The binder covers a mostly helical surface on a nucleotide pyrophosphohydrolase from a Candidatus Bathyarchaeota archaeon. Aromatic and aliphatic side chains share this patch with a glutamine and several acidic residues, and a loop adds a phenylalanine and a proline. All structures and outcomes here are computed, with no experiment behind them.

Target sequence: MSPCTFNEAKRLVRELVKAKGFPDDESALTQKLLWAFVELGEAADAYKKGESWNIISEELVDAIFYILDFIGLVEKTQGIEIDVDKIFLEKWKKNMERPKQYGQRRDIKRQNPSENSIEL

Starting nanobody (VHH, 119 residues): QVKLQESGGGLVQPGESLTLSCAVSVRFDRNYIVGWYRQAPGKQREMVASILSNGLIIYLDSVKGRFTVSRDNTKNTVKLQMNSLKPEDTAIYYCNAARKQGLGSENYWGQGTQVTVSS

Numbering is sequential along each chain and follows no antibody scheme. Each mutant is built on the working design, meaning the best so far, and compared with it.

## Mutant 1: Leu52Trp

Leu52 in CDR2 rests against target Leu34 and Val38. For binding to the target, Leu52Trp is predicted to be detrimental, so leucine stays. The mutant cannot be placed reliably on the target; perhaps an indole is too bulky for this spot.

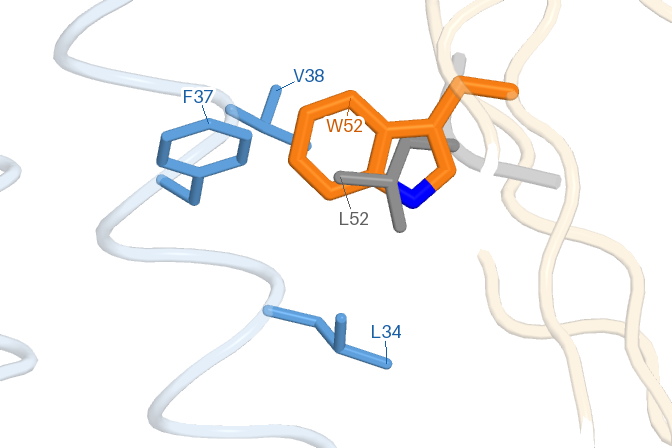
Leu52Trp, with the old side chain in gray, the new one in orange, and target Leu34, Phe37 and Val38 in blue. In every panel, a dashed line is a polar contact in that particular model; the text follows the consensus of the predictions, so the two can differ.

## Mutant 2: Arg99Leu

Arg99 in CDR3 only grazes target Trp35. With Arg99Leu, predicted affinity improves over the working design, and the mutation is kept.

Leucine is just as peripheral, so its own contacts do not explain the gain. Elsewhere, binder Asn31 replaces Ile33 against target Val38, while binder Leu56 meets target Phe37 and binder Asn54 hydrogen-bonds to that residue's backbone. The nanobody may be settling differently.

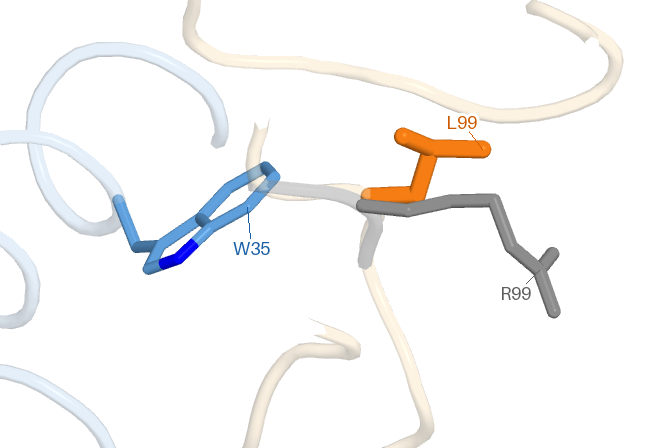
Arg99Leu beside target Trp35.

## Mutant 3: Ile33Met

Ile33 in CDR1 now lies against target Leu34 and Trp35. In the Ile33Met variant, the modelled interaction is weakened, and the mutant is set aside.

Methionine keeps both contacts, but binder Asn31 leaves target Val38 and binder Asn54 loses its hydrogen bond. In this background, the longer chain may displace its neighbours.

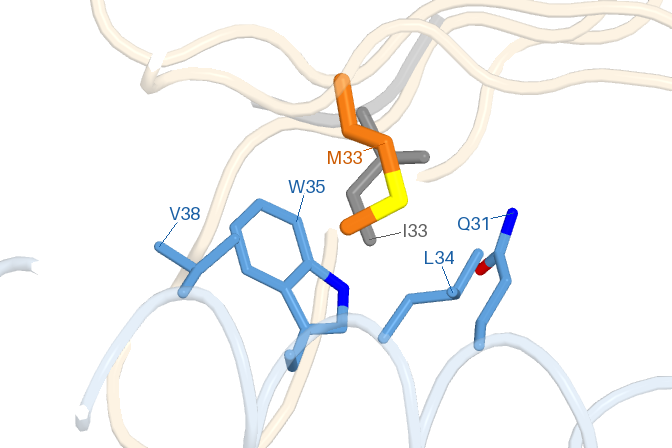
Ile33Met with target Gln31, Leu34, Trp35 and Val38.

## Mutant 4: Asn31Lys

Binder Asn31, in CDR1, touches target Val38. Asn31Lys makes predicted binding stronger and joins the working design.

Lysine lies along target Val38 and Glu42 and forms salt bridges with target Glu39 and Glu59, while binder Ile33 regains target Val38. A long, positive side chain probably suits this boundary between hydrophobic and acidic surface.

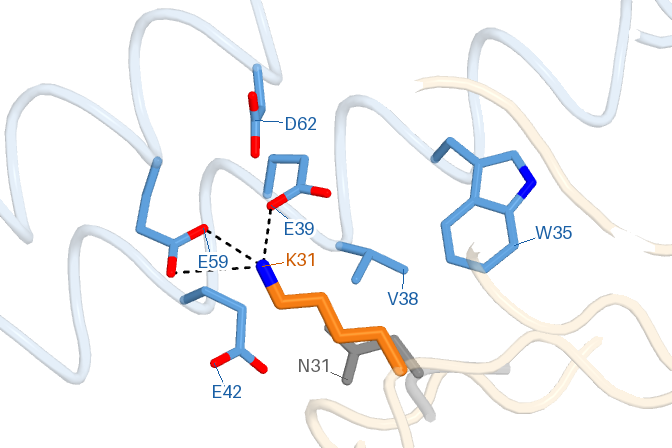
Asn31Lys with target Val38, Glu39, Glu42 and Glu59.

## Mutant 5: Ile33Arg and Leu103Phe

Binder Ile33 contacts target Leu34, Trp35 and Val38. Leu103 in CDR3 sits against target Leu16 and Phe65, its backbone hydrogen-bonded to target Tyr66. Binding after Ile33Arg and Leu103Phe is greatly reduced, as far as prediction can tell, and neither is kept.

No dependable complex emerges. A charge on hydrophobic surface or an oversized ring could be responsible, but the two effects cannot be separated.

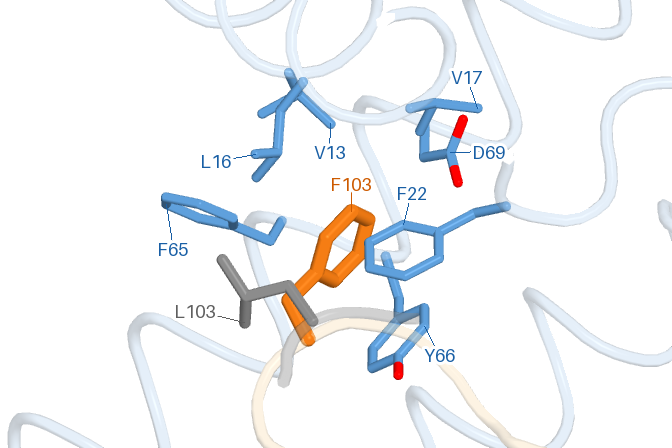
Leu103Phe with target Leu16, Phe22, Phe65 and Tyr66.

## Mutant 6: Gln101Glu

Gln101 in CDR3 brushes Phe22 in the target's loop. Taken alone, Gln101Glu is predicted to bind about as tightly as the working design, which stays unchanged.

Glutamate makes the same marginal contact, which is probably why its charge matters little. The backbone hydrogen bond to target Tyr66 passes from binder Leu103 to Gly104.

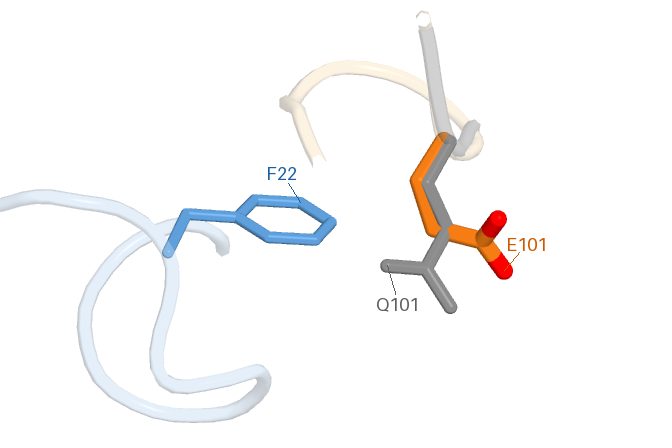
Gln101Glu beside target Phe22.

## Mutant 7: Asp29Ser, Lys31Asn and Ala98Asn

In CDR1, Asp29 has no lasting contact and Lys31 pairs with target Glu39 and Glu59. Ala98 in CDR3 touches target Trp35. For predicted binding, these three mutations are strongly detrimental, and the set is dropped.

Binder Asn98 meets target Gln31 and hydrogen-bonds to target Trp35, and binder Arg30 pairs with target Glu42. However, both lysine salt bridges disappear, as do contacts with target Phe37 and Val38. Losing the lysine is a plausible cause, given mutant 4.

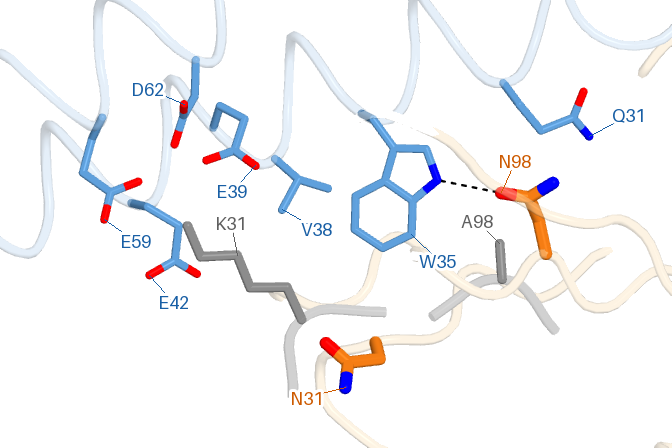
Lys31Asn and Ala98Asn with target Gln31, Trp35, Glu39 and Glu59.

## Mutant 8: Leu99Met, Leu103Lys and Asn107Ser

Within CDR3, Leu99 skims target Trp35, Leu103 contacts target Leu16 and Phe65, and Asn107 hydrogen-bonds to target Gln31. With all three mutated, computed affinity is diminished, so the working design stands.

Binder Lys103 preserves the packing and adds a salt bridge to target Asp62, while binder Met99 stays peripheral. Binder Ser107 loses the bond to target Gln31. That loss, or the cost of desolvating lysine, may outweigh hydrogen bonds gained elsewhere.

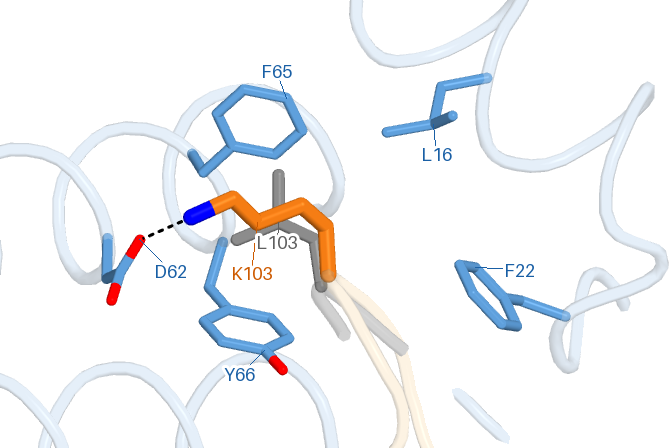
Leu103Lys with target Leu16, Asp62, Phe65 and Tyr66.

## Mutant 9: Ile33Met and Ala98Asn

Binder Ile33 and Ala98 both touch target Trp35, and the isoleucine also reaches target Leu34 and Val38. In this double mutant, the modelled interaction is strengthened, and both mutations carry forward.

Met33 spans target Gln31, Leu34 and Trp35, and Asn98 hydrogen-bonds to target Gln31 and Trp35. Framework Tyr37 also bonds to target Gln31, while binder Lys31 trades its salt bridges for one with target Glu42. Methionine alone was unfavourable, so its value probably depends on Asn98.

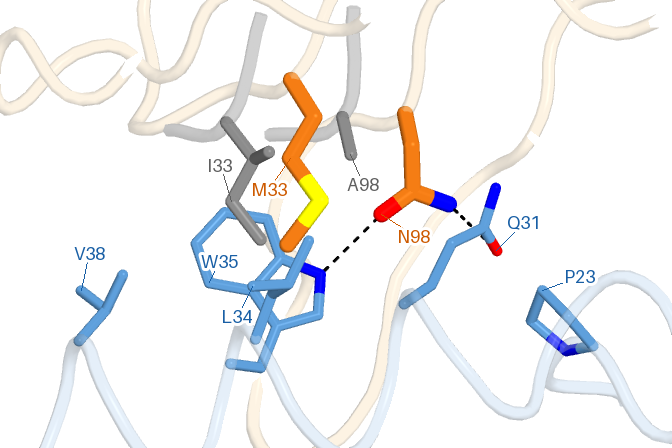
Ile33Met and Ala98Asn with target Gln31, Leu34 and Trp35.

## Mutant 10: Leu56Tyr, Ile57Leu and Gln101Glu

In CDR2, Leu56 leans on target Phe37 and Ile57 has no persistent contact. Binder Gln101 now rests on target Phe22. Together the mutations make predicted binding weaker and are not adopted.

The new residues keep the same partners, offering no direct explanation. Farther away, binder Lys31 switches glutamates, and binder Asn107 and Trp109 lose target Pro23 and Ser27 respectively.

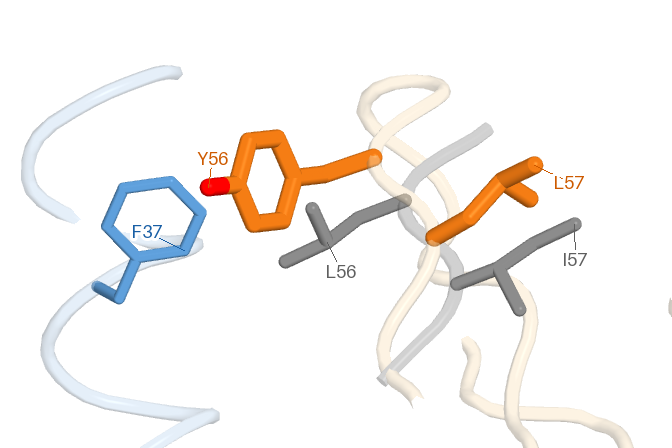
Leu56Tyr and Ile57Leu with target Phe37.

## Mutant 11: Leu56Tyr, Ile58Phe and Gln101Glu

Ile58 in CDR2 touches target Leu34, while binder Leu56 and Gln101 contact target Phe37 and Phe22. This combination is expected to bind more tightly than the working design and replaces it.

Phe58 covers target Thr30 and Leu34, Tyr56 covers target Leu34 and Phe37, and Glu101 stays on target Phe22. Broader aromatic packing is the likely benefit. Comparison with mutant 10 points to Phe58, although omitting Ile57Leu could also matter.

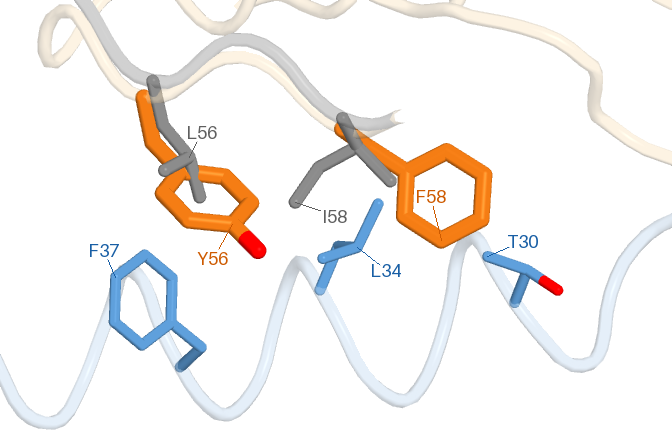
Leu56Tyr and Ile58Phe with target Thr30, Leu34 and Phe37.

## Mutant 12: Asn96Asp, Asn98Asp and Glu106Asp

In CDR3, Asn96 and Asn98 hydrogen-bond to target Gln31, the latter also to target Trp35, and Glu106 has no stable contact. For predicted binding, the three aspartates are highly detrimental, and none is retained.

Asp98 keeps its hydrogen bonds, but Asp96 loses target Gln31 and Asp106 remains uninvolved. Two added negative charges are probably costly to bury against an already acidic target surface.

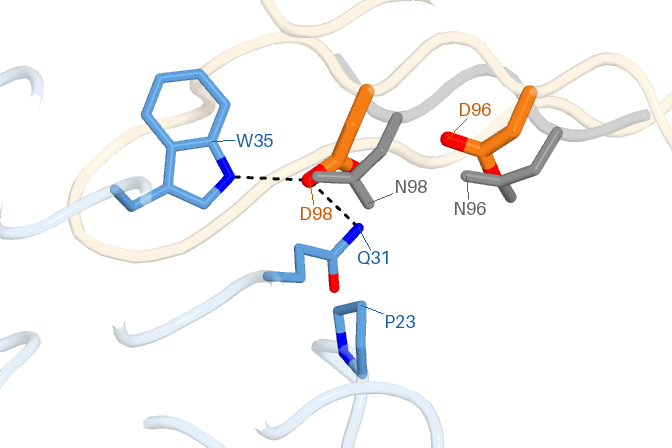
Asn98Asp and Asn96Asp with target Pro23, Gln31 and Trp35.

## Mutant 13: Tyr32Pro, Leu52Tyr and Asn107Thr

Tyr32 in CDR1 hardly reaches target Trp35, binder Leu52 contacts target Leu34, and binder Asn107 bonds to target Gln31. With these mutations, computed affinity falls far below the working design, so all are discarded.

The complex cannot be modelled with confidence. Proline might distort CDR1, tyrosine might crowd position 52 as suspected for tryptophan, and threonine might miss the hydrogen bond.

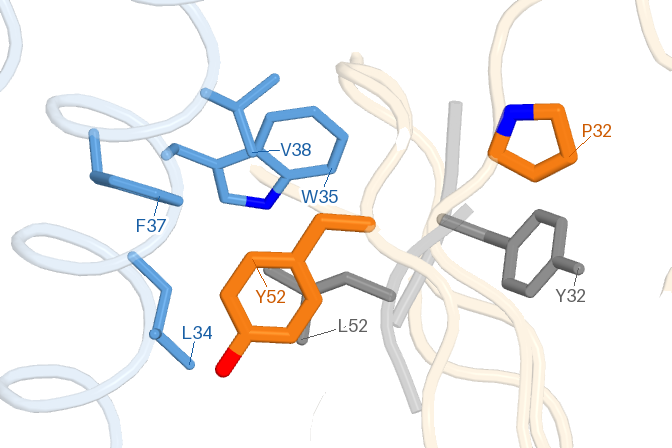
Leu52Tyr and Tyr32Pro with target Leu34, Trp35, Phe37 and Val38.

## Mutant 14: Met33Tyr

Binder Met33 nestles among target Gln31, Leu34 and Trp35. Met33Tyr makes predicted binding much weaker, so methionine stays.

Tyrosine touches the same three residues, but framework Tyr37 and Gln44 lose target Ser27 and Glu26, while binder Leu52 gains target Phe37 and Val38. The rigid ring may tilt the framework away from the helix.

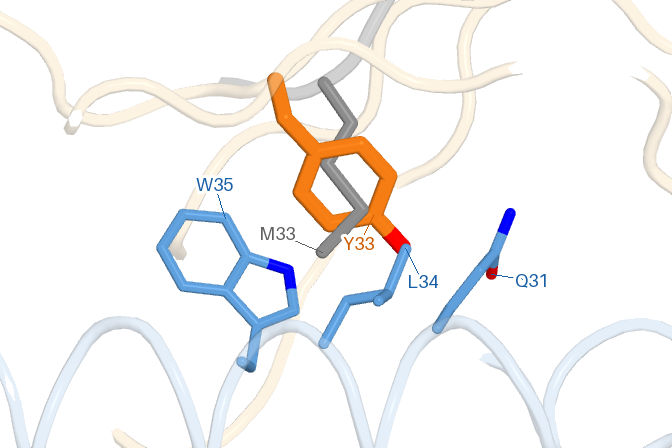
Met33Tyr with target Gln31, Leu34 and Trp35.

## Mutant 15: Met33Ile and Tyr56Leu

These mutations restore two starting residues. Binder Met33 contacts target Gln31, Leu34 and Trp35, and binder Tyr56 contacts target Leu34 and Phe37. Predicted binding after the double reversion is sharply reduced, and it is not kept.

Ile33 exchanges target Gln31 for Val38, Leu56 gives up target Leu34, and framework Tyr37 loses target Ser27. Either mutation could contribute.

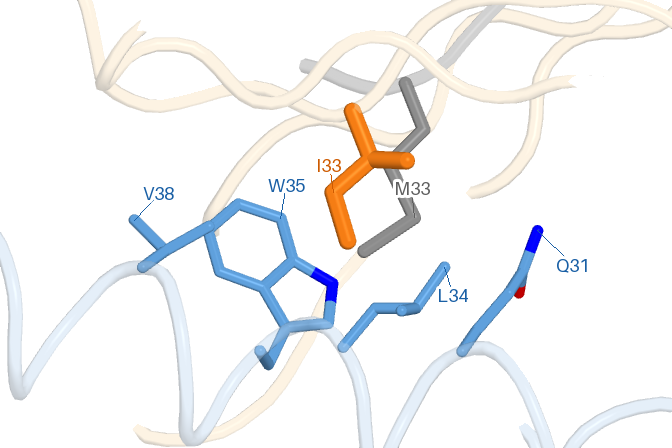
Met33Ile with target Gln31, Leu34, Trp35 and Val38.

## Mutant 16: Met33Ile

Here only binder Met33, against target Gln31, Leu34 and Trp35, changes. Taken alone, Met33Ile is expected to bind far less tightly than the working design, which stands.

Isoleucine misses target Gln31, framework Tyr37 again loses target Ser27, and binder Lys31 moves from target Glu42 to Glu59. The preference seen in mutant 3 has reversed, suggesting that methionine's reach pays off only with suitable neighbours.

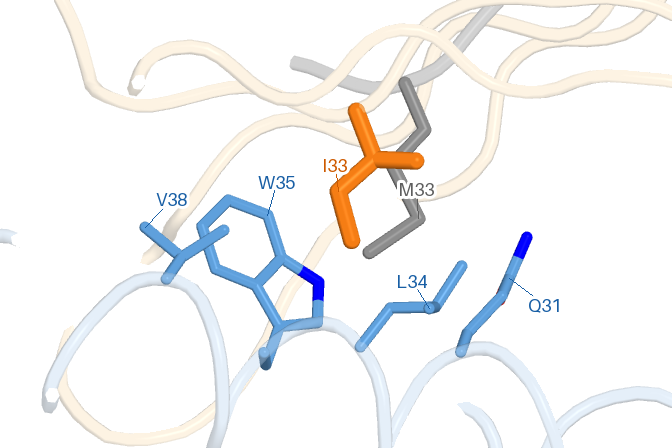
Met33Ile beside target Gln31, Leu34, Trp35 and Val38.

## The best design and what the target favors

Mutant 11 is the best overall, with a confidently modelled interface and far better predicted binding than the start. It carries Asn31Lys, Ile33Met, Leu56Tyr, Ile58Phe, Ala98Asn, Arg99Leu and Gln101Glu.

Final sequence: QVKLQESGGGLVQPGESLTLSCAVSVRFDRKYMVGWYRQAPGKQREMVASILSNGYIFYLDSVKGRFTVSRDNTKNTVKLQMNSLKPEDTAIYYCNANLKEGLGSENYWGQGTQVTVSS

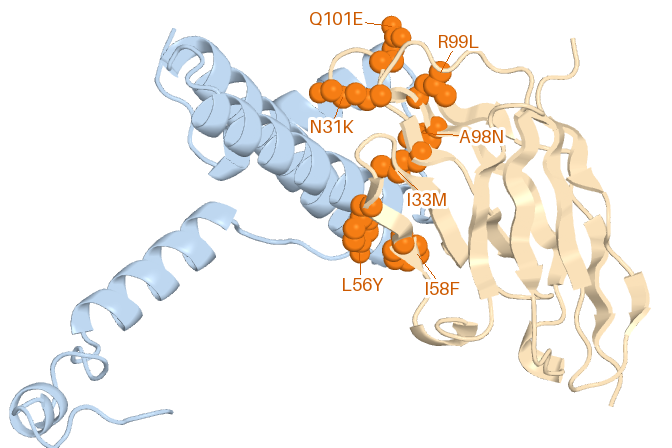
The final complex, with the target in pale blue, the binder in pale orange, and side chains that differ from the start as orange spheres.

The predictions favor neutral hydrogen-bonding partners around target Gln31, supplied by binder Tyr37, Asn96, Asn98 and Asn107, with flexible Met33 accompanying Asn98. They favor aromatic binder residues at 56 and 58 over target Thr30, Leu34 and Phe37, and leucine at 103 against target Leu16 and Phe65. Binder Lys31 and Lys100 complement target Glu42 and Glu39. Leucine is preferred to arginine at binder position 99, while 101 accepts glutamine or glutamate.

On the binder, the predictions argue against large rings at 52, and against tyrosine or isoleucine at 33 in the final background. Arginine at 33, aspartates at 96 and 98, and replacements for Leu103 or Asn107 also look worth avoiding, though that evidence comes only from combined mutations.